# Refining a nanobody against a DUF721 protein

The target is a DUF721 domain-containing protein from Thermosipho.

Target sequence: MKKLGEVFKEVAIKNKLFRKLYVNTISKEEFSNMIGKPFNEYCEVTNFLNGTLFIECDDNIYVTELNFFKEKIREELNKKIGFKAINKVVIKHRR

Starting nanobody, numbered sequentially: QVQLQESGGGLVQAGGSLRLSCAASGSTDSISTMGWYRQAPGKEREQVAGIPGEVITYYADSVKGRFTISRDNDTVYLQMNSLKPEDTAVYYCAAKVFRHGRRVIKITYWGQGTQVTVSS

Predicted starting complex, target first:
């Protein structure tokens, strides 16, 4: 019997709409956990579209700082997702 | 308001290893990112590695695969393996603090540095 998380992953691999929901849900939670303060208070995952994950921050200083880590963020999020869903991370100022 | 103390530098032969440590004291609750920079004689200071308060890490291309940054609360470490003469530099610990007033202000605190010398 497969674990529930494995079933969700299998569906996300095959279904584009469920993939968007699956990737967004996991990325929002896992980004906050992995990046820590103050980034998790002032930056958030806002969207996943066409392989691109969007992260928005309240200040350009946070955008600049997170840009140093965006490849590692992509790698770690894909590990939590369980397959290479995210091809690119874009970090931008919310305002 | 944050003080940083580096240790672990020294003289080592090419191919050897060193482990740097940096302990933060003072107002450490506000520290976000810690990291290591280096400055060779006649060159500009460059970032070597960085680690936010979580497990995410950054490495300069010149040290990837050879250096490993790690962090235990307010102490940051740099494990340096397969050292080369071009790694010779003063290594500085850095800690970043973000203050939220009308604007976000980034403040970087620096240690006094520790010499690493790699002989041929």
């Amino acid at each position: 019997m497969k674990k529930l998380g494995e079933v969700f992953k299998e569906v996300a691999i095959k279904n584009k709409l469920f993939r968007k929901l699956y990737v967004n849900t996991i990325s929002k939670e896992e980004f906050s956990n992995m990046i820590g303060k103050p980034f998790n208070e002032y930056c958030e995952v806002t969207n996943f579209l066409n392989g691109t994950l969007f992260i928005e921050c309240d200040d350009n200083i946070y955008v600049t700082e997170l840009n140093f880590f965006k490849e590692k963020i992509r790698e770690e999020l894909n590990k939590k997702i369980g397959f290479k869903a995210i091809n690119k991370v874009v970090i931008k100022h919310r305002r | 308001q944050v003080q940083l103390q580096e240790s672990g530098g020294g003289l080592v032969q090419a191919g050897g290893s060193l482990r740097l440590s940096c302990a933060a004291s003072g107002s450490t609750d506000s520290i976000s990112t810690m990291g290591w920079y280096r400055q060779a004689p006649g060159k500009e200071r460059e970032q070597v590695a960085g680690i936010p308060g979580e497990v995410i890490t950054y490495y300069a291309d010149s040290v990837k695969g050879r250096f490993t940054i790690s962090r235990d609360n307010d102490t940051v470490y740099l494990q340096m393996n397969s050292l080369k003469p071009e790694d010779t530099a003063v290594y500085y610990c850095a800690a970043k603090v973000f203050r939220h007033g009308r604007r976000v202000i980034k403040i970087t605190y620096w240690g006094q540095g520790t010499q690493v010398t790699v002989s041929s």

All structures and binding effects here are computed predictions, not measurements.

## CDR2 and CDR3 along the target's helices

Is predicted binding lost with P52R and K96Y? The binder's P52, in CDR2, rests on target F69, while K96, in CDR3, forms a salt bridge with target E65. No, it's preserved. R52 hydrogen-bonds to the target backbone at I35, G36 and K37 and packs against I35 and F39, while Y96 only grazes E65. Gain and loss may cancel, and neither edit is kept.

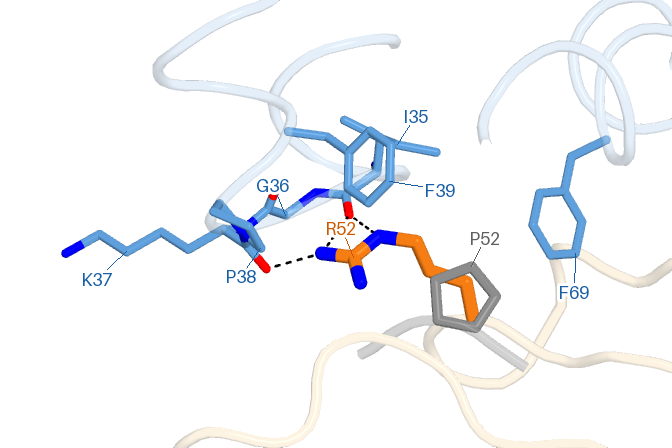
P52R near target I35, K37, F39 and F69, with the old side chain gray, the new one orange and target residues blue. Throughout, dashed lines are the polar contacts of just the one model drawn; some don't hold up in repeat predictions, and the text doesn't count them.

How does F98W affect recognition? This CDR3 phenylalanine sits among target P38, F39, I61, Y62 and E65. Predicted recognition suffers, and the edit is dropped. No reliable pose emerges, perhaps because the larger indole cannot fit.

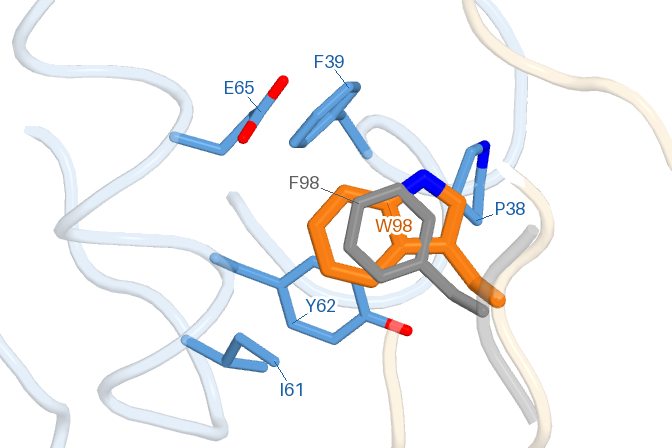
F98W among target P38, F39, I61, Y62 and E65.

Is the effect of V55I and T57G on affinity positive, negative or null? In CDR2, V55 brushes target M34, and T57 brushes F69 and K72. Negative, in the prediction, so both are discarded. The complex cannot be modelled confidently. Glycine might loosen the loop, but the two edits cannot be separated.

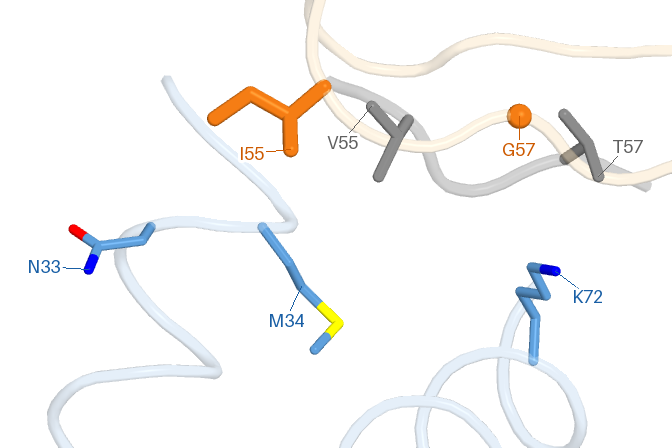
V55I and T57G near target N33, M34 and K72.

Do E54D and H100R cost any binding? E54 in CDR2 skims target I35 and G36, while H100 in CDR3 packs against Y42 and Y62 and hydrogen-bonds to the latter. No, computed binding holds level, and neither is adopted. D54 finds no stable partner. R100 keeps target Y42 and trades Y62 for a salt bridge with D58, apparently an even exchange.

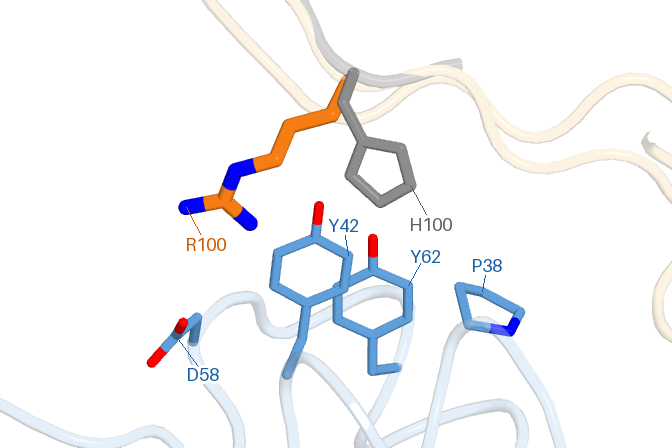
H100R near target Y42, D58 and Y62.

What does I56L do to recognition? This CDR2 isoleucine lies against target M34, I35, F69, K72 and E76. Modelled recognition looks essentially the same, so isoleucine stays. Leucine packs on target M34, I35 and K72, and the loop gains backbone hydrogen bonds to M34 and I35, which may offset the lost packing.

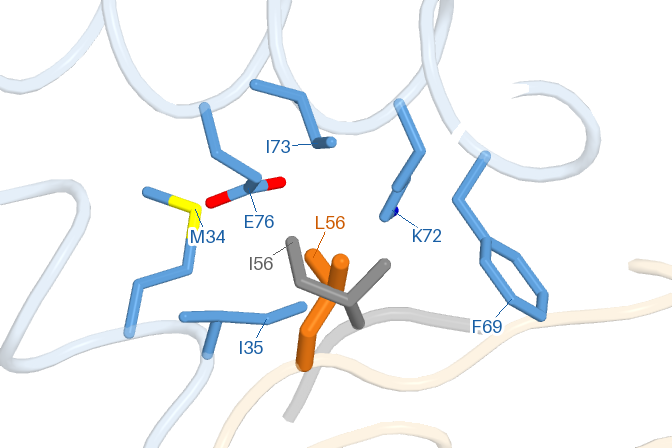
I56L beside target M34, I35, F69 and K72.

## CDR1 and CDR2 near target P38 and F69

Do S32A and Y58F raise affinity, lower it or leave it alone? S32 in CDR1 hydrogen-bonds to the backbone of target K37, and Y58 in CDR2 leans on F69. Predicted affinity rises, and both enter the working design. A32 packs against target P38, F58 stays on F69, and the binder's P52 gains I35 and F39. Nonpolar packing may suit this surface, though this round credits neither edit alone.

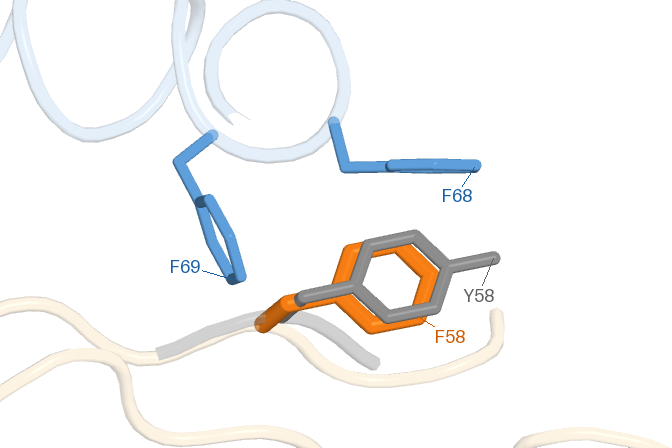
Y58F beside target F68 and F69.

Is binding lost with A32V? The binder's new alanine touches target P38. Yes, modelled binding declines, so alanine remains. Valine reaches both P38 and F39, but the binder's P52 loses target I35, and I56 loses E76. The branched side chain probably nudges CDR2 out of place.

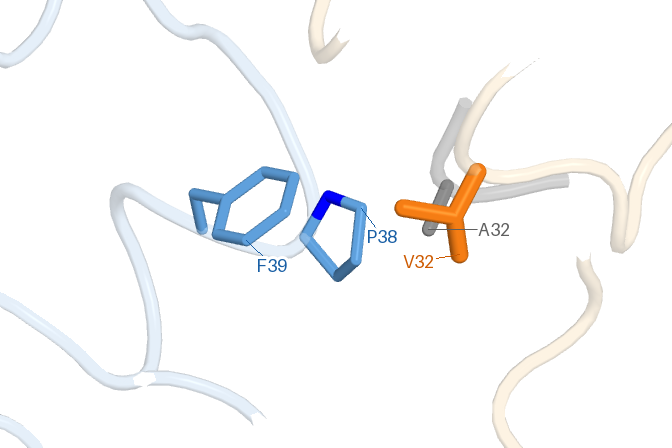
A32V against target P38 and F39.

Can you tell how G50A affects recognition? This CDR2 glycine hardly reaches target F69. Predicted recognition improves, and the edit joins the working design. The added methyl packs against F69, plausibly filling a gap. Elsewhere, the binder's A32 gains target F39 and T33 hydrogen-bonds to E65, although K106 loses its packing there.

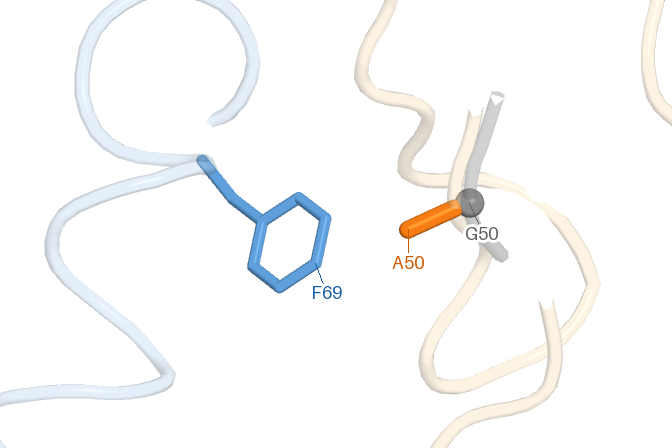
G50A beside target F69.

## The aromatic contacts and their neighbors

Is the effect of F98M positive, negative or null? The binder's F98 now contacts target F39, I61, Y62 and E65. Null for computed affinity, so phenylalanine stays. Methionine keeps all but I61, suggesting that a flexible hydrophobic chain can replace the ring.

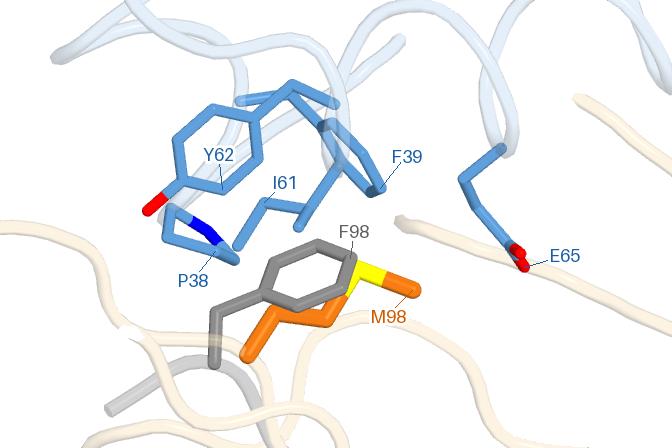
F98M among target F39, I61, Y62 and E65.

Does the reversal F58Y weaken binding? The binder's F58 lies against target F68 and F69. No, predicted binding is preserved, and F58 is retained. Tyrosine makes the same contacts, so the hydroxyl seems unimportant. This hints that S32A drove the earlier paired gain, although G50A has since changed the surroundings.

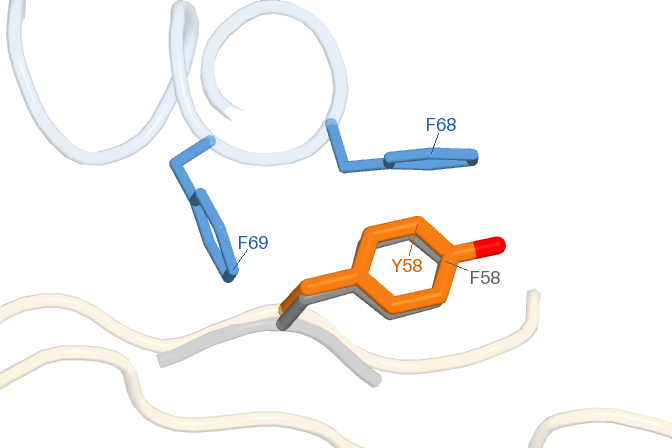
F58Y against target F68 and F69.

What happens to recognition with G53L and I56W? In CDR2, G53 grazes target I35, while I56 nestles among M34, I35, F69, K72, I73 and E76. Modelled recognition suffers badly, and the pair is rejected. No trustworthy pose is found. Both edits add bulk, and either could crowd the target's helices.

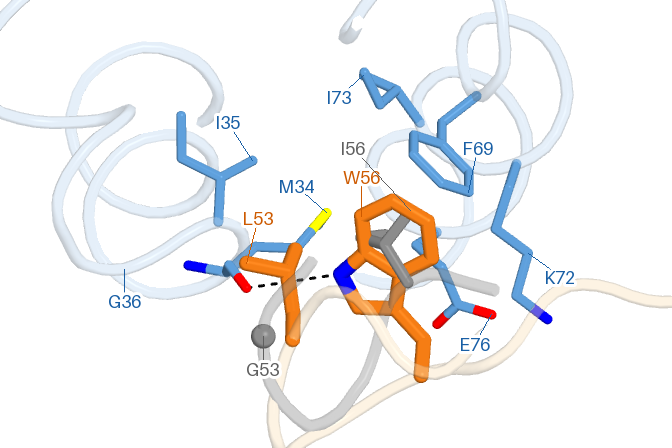
G53L and I56W near target M34, I35, F69 and I73.

Which way do T57N and F58Y move affinity? The binder's T57 lightly touches target F69 and K72, and F58 rests on F68 and F69. Neither way, by the prediction, and neither is kept. N57 packs against K72 and Y58 holds both rings. However, the binder's A32 loses target F39 and T33 loses its bond to E65, possibly cancelling any benefit.

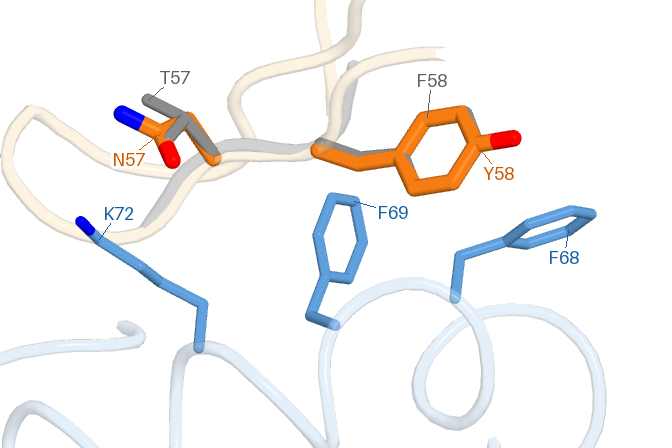
T57N and F58Y near target F68, F69 and K72.

Is binding lost with P52A? The CDR2 proline now packs against target I35, F39 and F69. No, predicted binding rises sharply, and the working design takes the edit. Alanine keeps I35 and F69, while the binder's T33 gives up its hydrogen bond to E65 and settles against F39 and F69. The small side chain probably makes room for this packing.

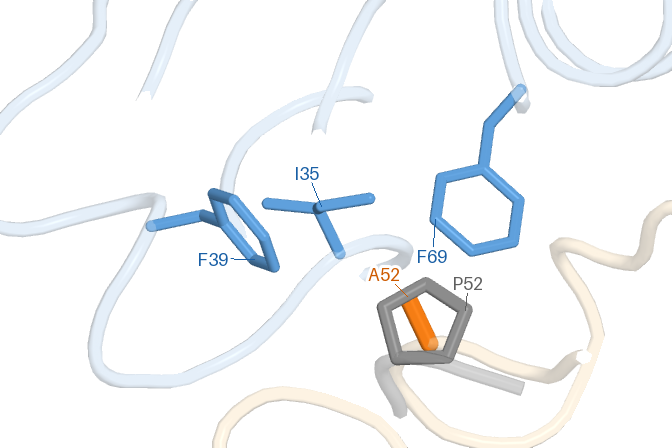
P52A beside target I35, F39 and F69.

## Around the edges of the CDRs

How would you expect I105V to affect recognition? This CDR3 isoleucine only skims target I61. Computed recognition is essentially unchanged, so the edit is left out. Valine is just as peripheral, which likely explains why losing a carbon matters little.

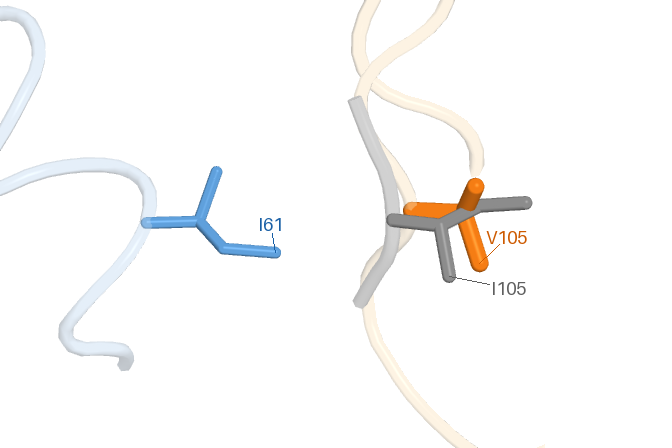
I105V near target I61.

Is F58M positive, negative or null for affinity? The binder's ring still lies on target F68 and F69. Null in the model, so F58 stays. Methionine covers both, though the binder's V55 slips off target M34. Nonpolar surface seems to matter more here than aromaticity.

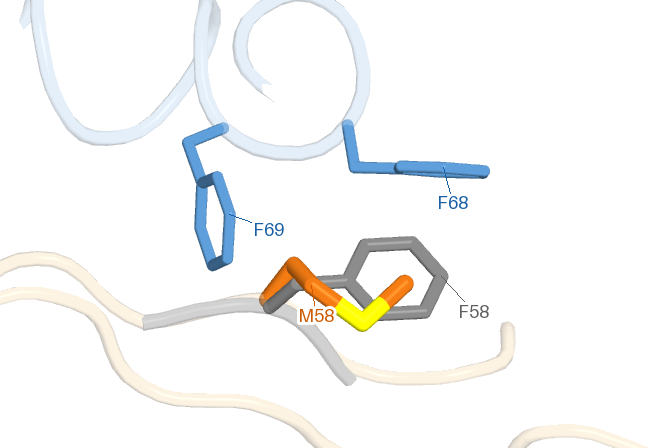
F58M against target F68 and F69.

Do I31F and H100M reduce binding? I31 in CDR1 brushes target K37 and P38, while H100 packs on Y42 and hydrogen-bonds to Y62. No, predicted binding holds, and neither edit is carried forward. F31 only grazes K37, M100 keeps Y42, and the binder's T33 regains its bond to target E65. The hydrogen bond to Y62 again looks replaceable.

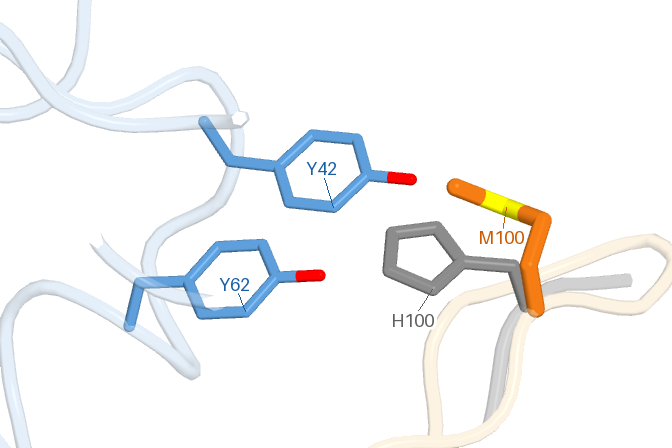
H100M near target Y42 and Y62.

How does recognition respond to I56R and H100N? The binder's I56 contacts target M34, I35, F69, I73 and E76, and H100 still engages Y42 and Y62. Predicted recognition suffers greatly, and both are dropped. The binder docks differently, with R56 against target I61 and salt-bridged to E65, and N100 lacking a lasting contact. A charge probably suits the largely hydrophobic site of I56 poorly, though H100N may share the blame.

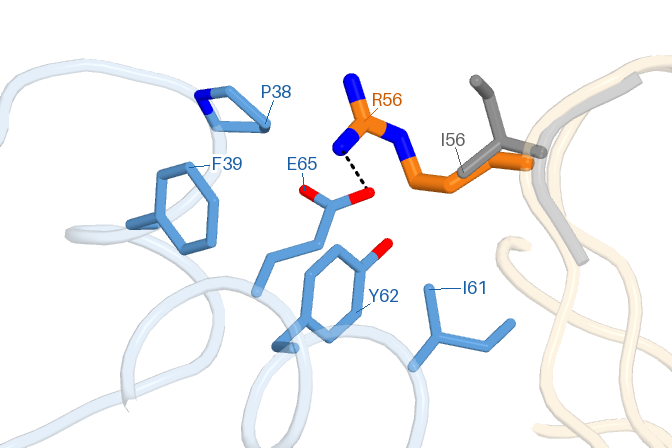
I56R near target F39, I61, Y62 and E65, with the old binder laid onto the new pose.

Does V104L have a positive, negative or null effect? This CDR3 valine packs against target D59, I61 and Y62. Null for predicted affinity, so valine remains. Leucine touches the same residues, suggesting spare room but nothing more to gain.

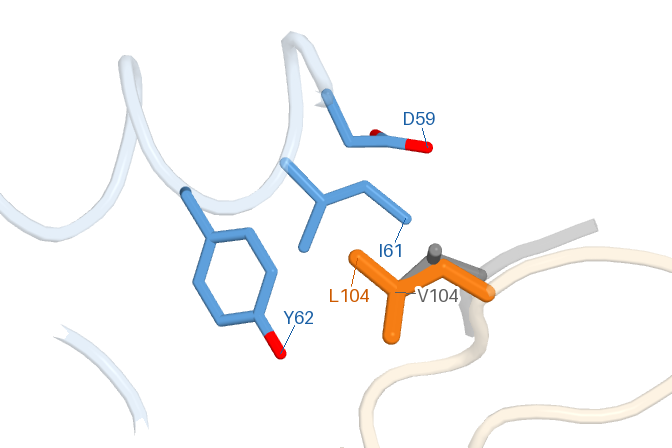
V104L against target D59, I61 and Y62.

## What this target wants

The best design carries S32A, G50A, P52A and Y58F. Its interface is confidently modelled, and its predicted binding is far better than the starting nanobody's.

Final sequence: QVQLQESGGGLVQAGGSLRLSCAASGSTDSIATMGWYRQAPGKEREQVAAIAGEVITFYADSVKGRFTISRDNDTVYLQMNSLKPEDTAVYYCAAKVFRHGRRVIKITYWGQGTQVTVSS

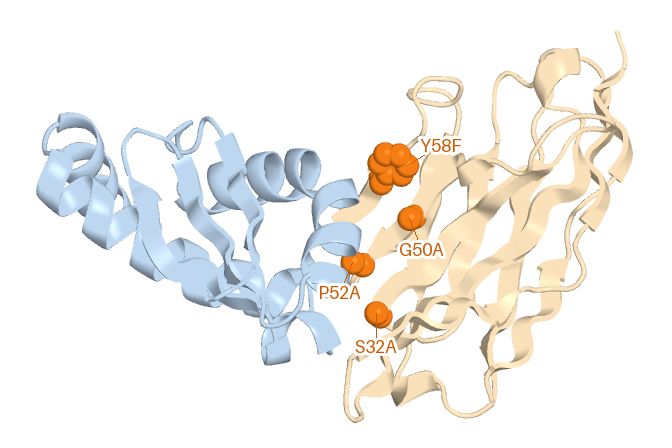
The final complex, with the target pale blue, the binder pale orange and side chains that differ from the start as orange spheres.

The predictions favor close nonpolar packing over target I35, P38, F39 and F69. Alanine works best among the residues tried at binder positions 32, 50 and 52, with T33 packed against target F39 and F69. Binder position 56 suits isoleucine or leucine against target M34 and I35, while 58 accepts phenylalanine, tyrosine or methionine against F68 and F69.

In CDR3, position 98 suits phenylalanine or methionine, 104 takes valine or leucine, and 100 tolerates histidine, arginine or methionine on target Y42. The binder's K96 and K106 form salt bridges with target E65, though K96 was replaced without predicted loss alongside P52R.

The predictions argue against valine at binder position 32 and tryptophan at 98. They also disfavor added bulk at 53 and 56, arginine at 56 with asparagine at 100, and isoleucine at 55 with glycine at 57, although each of those was tested only as a pair.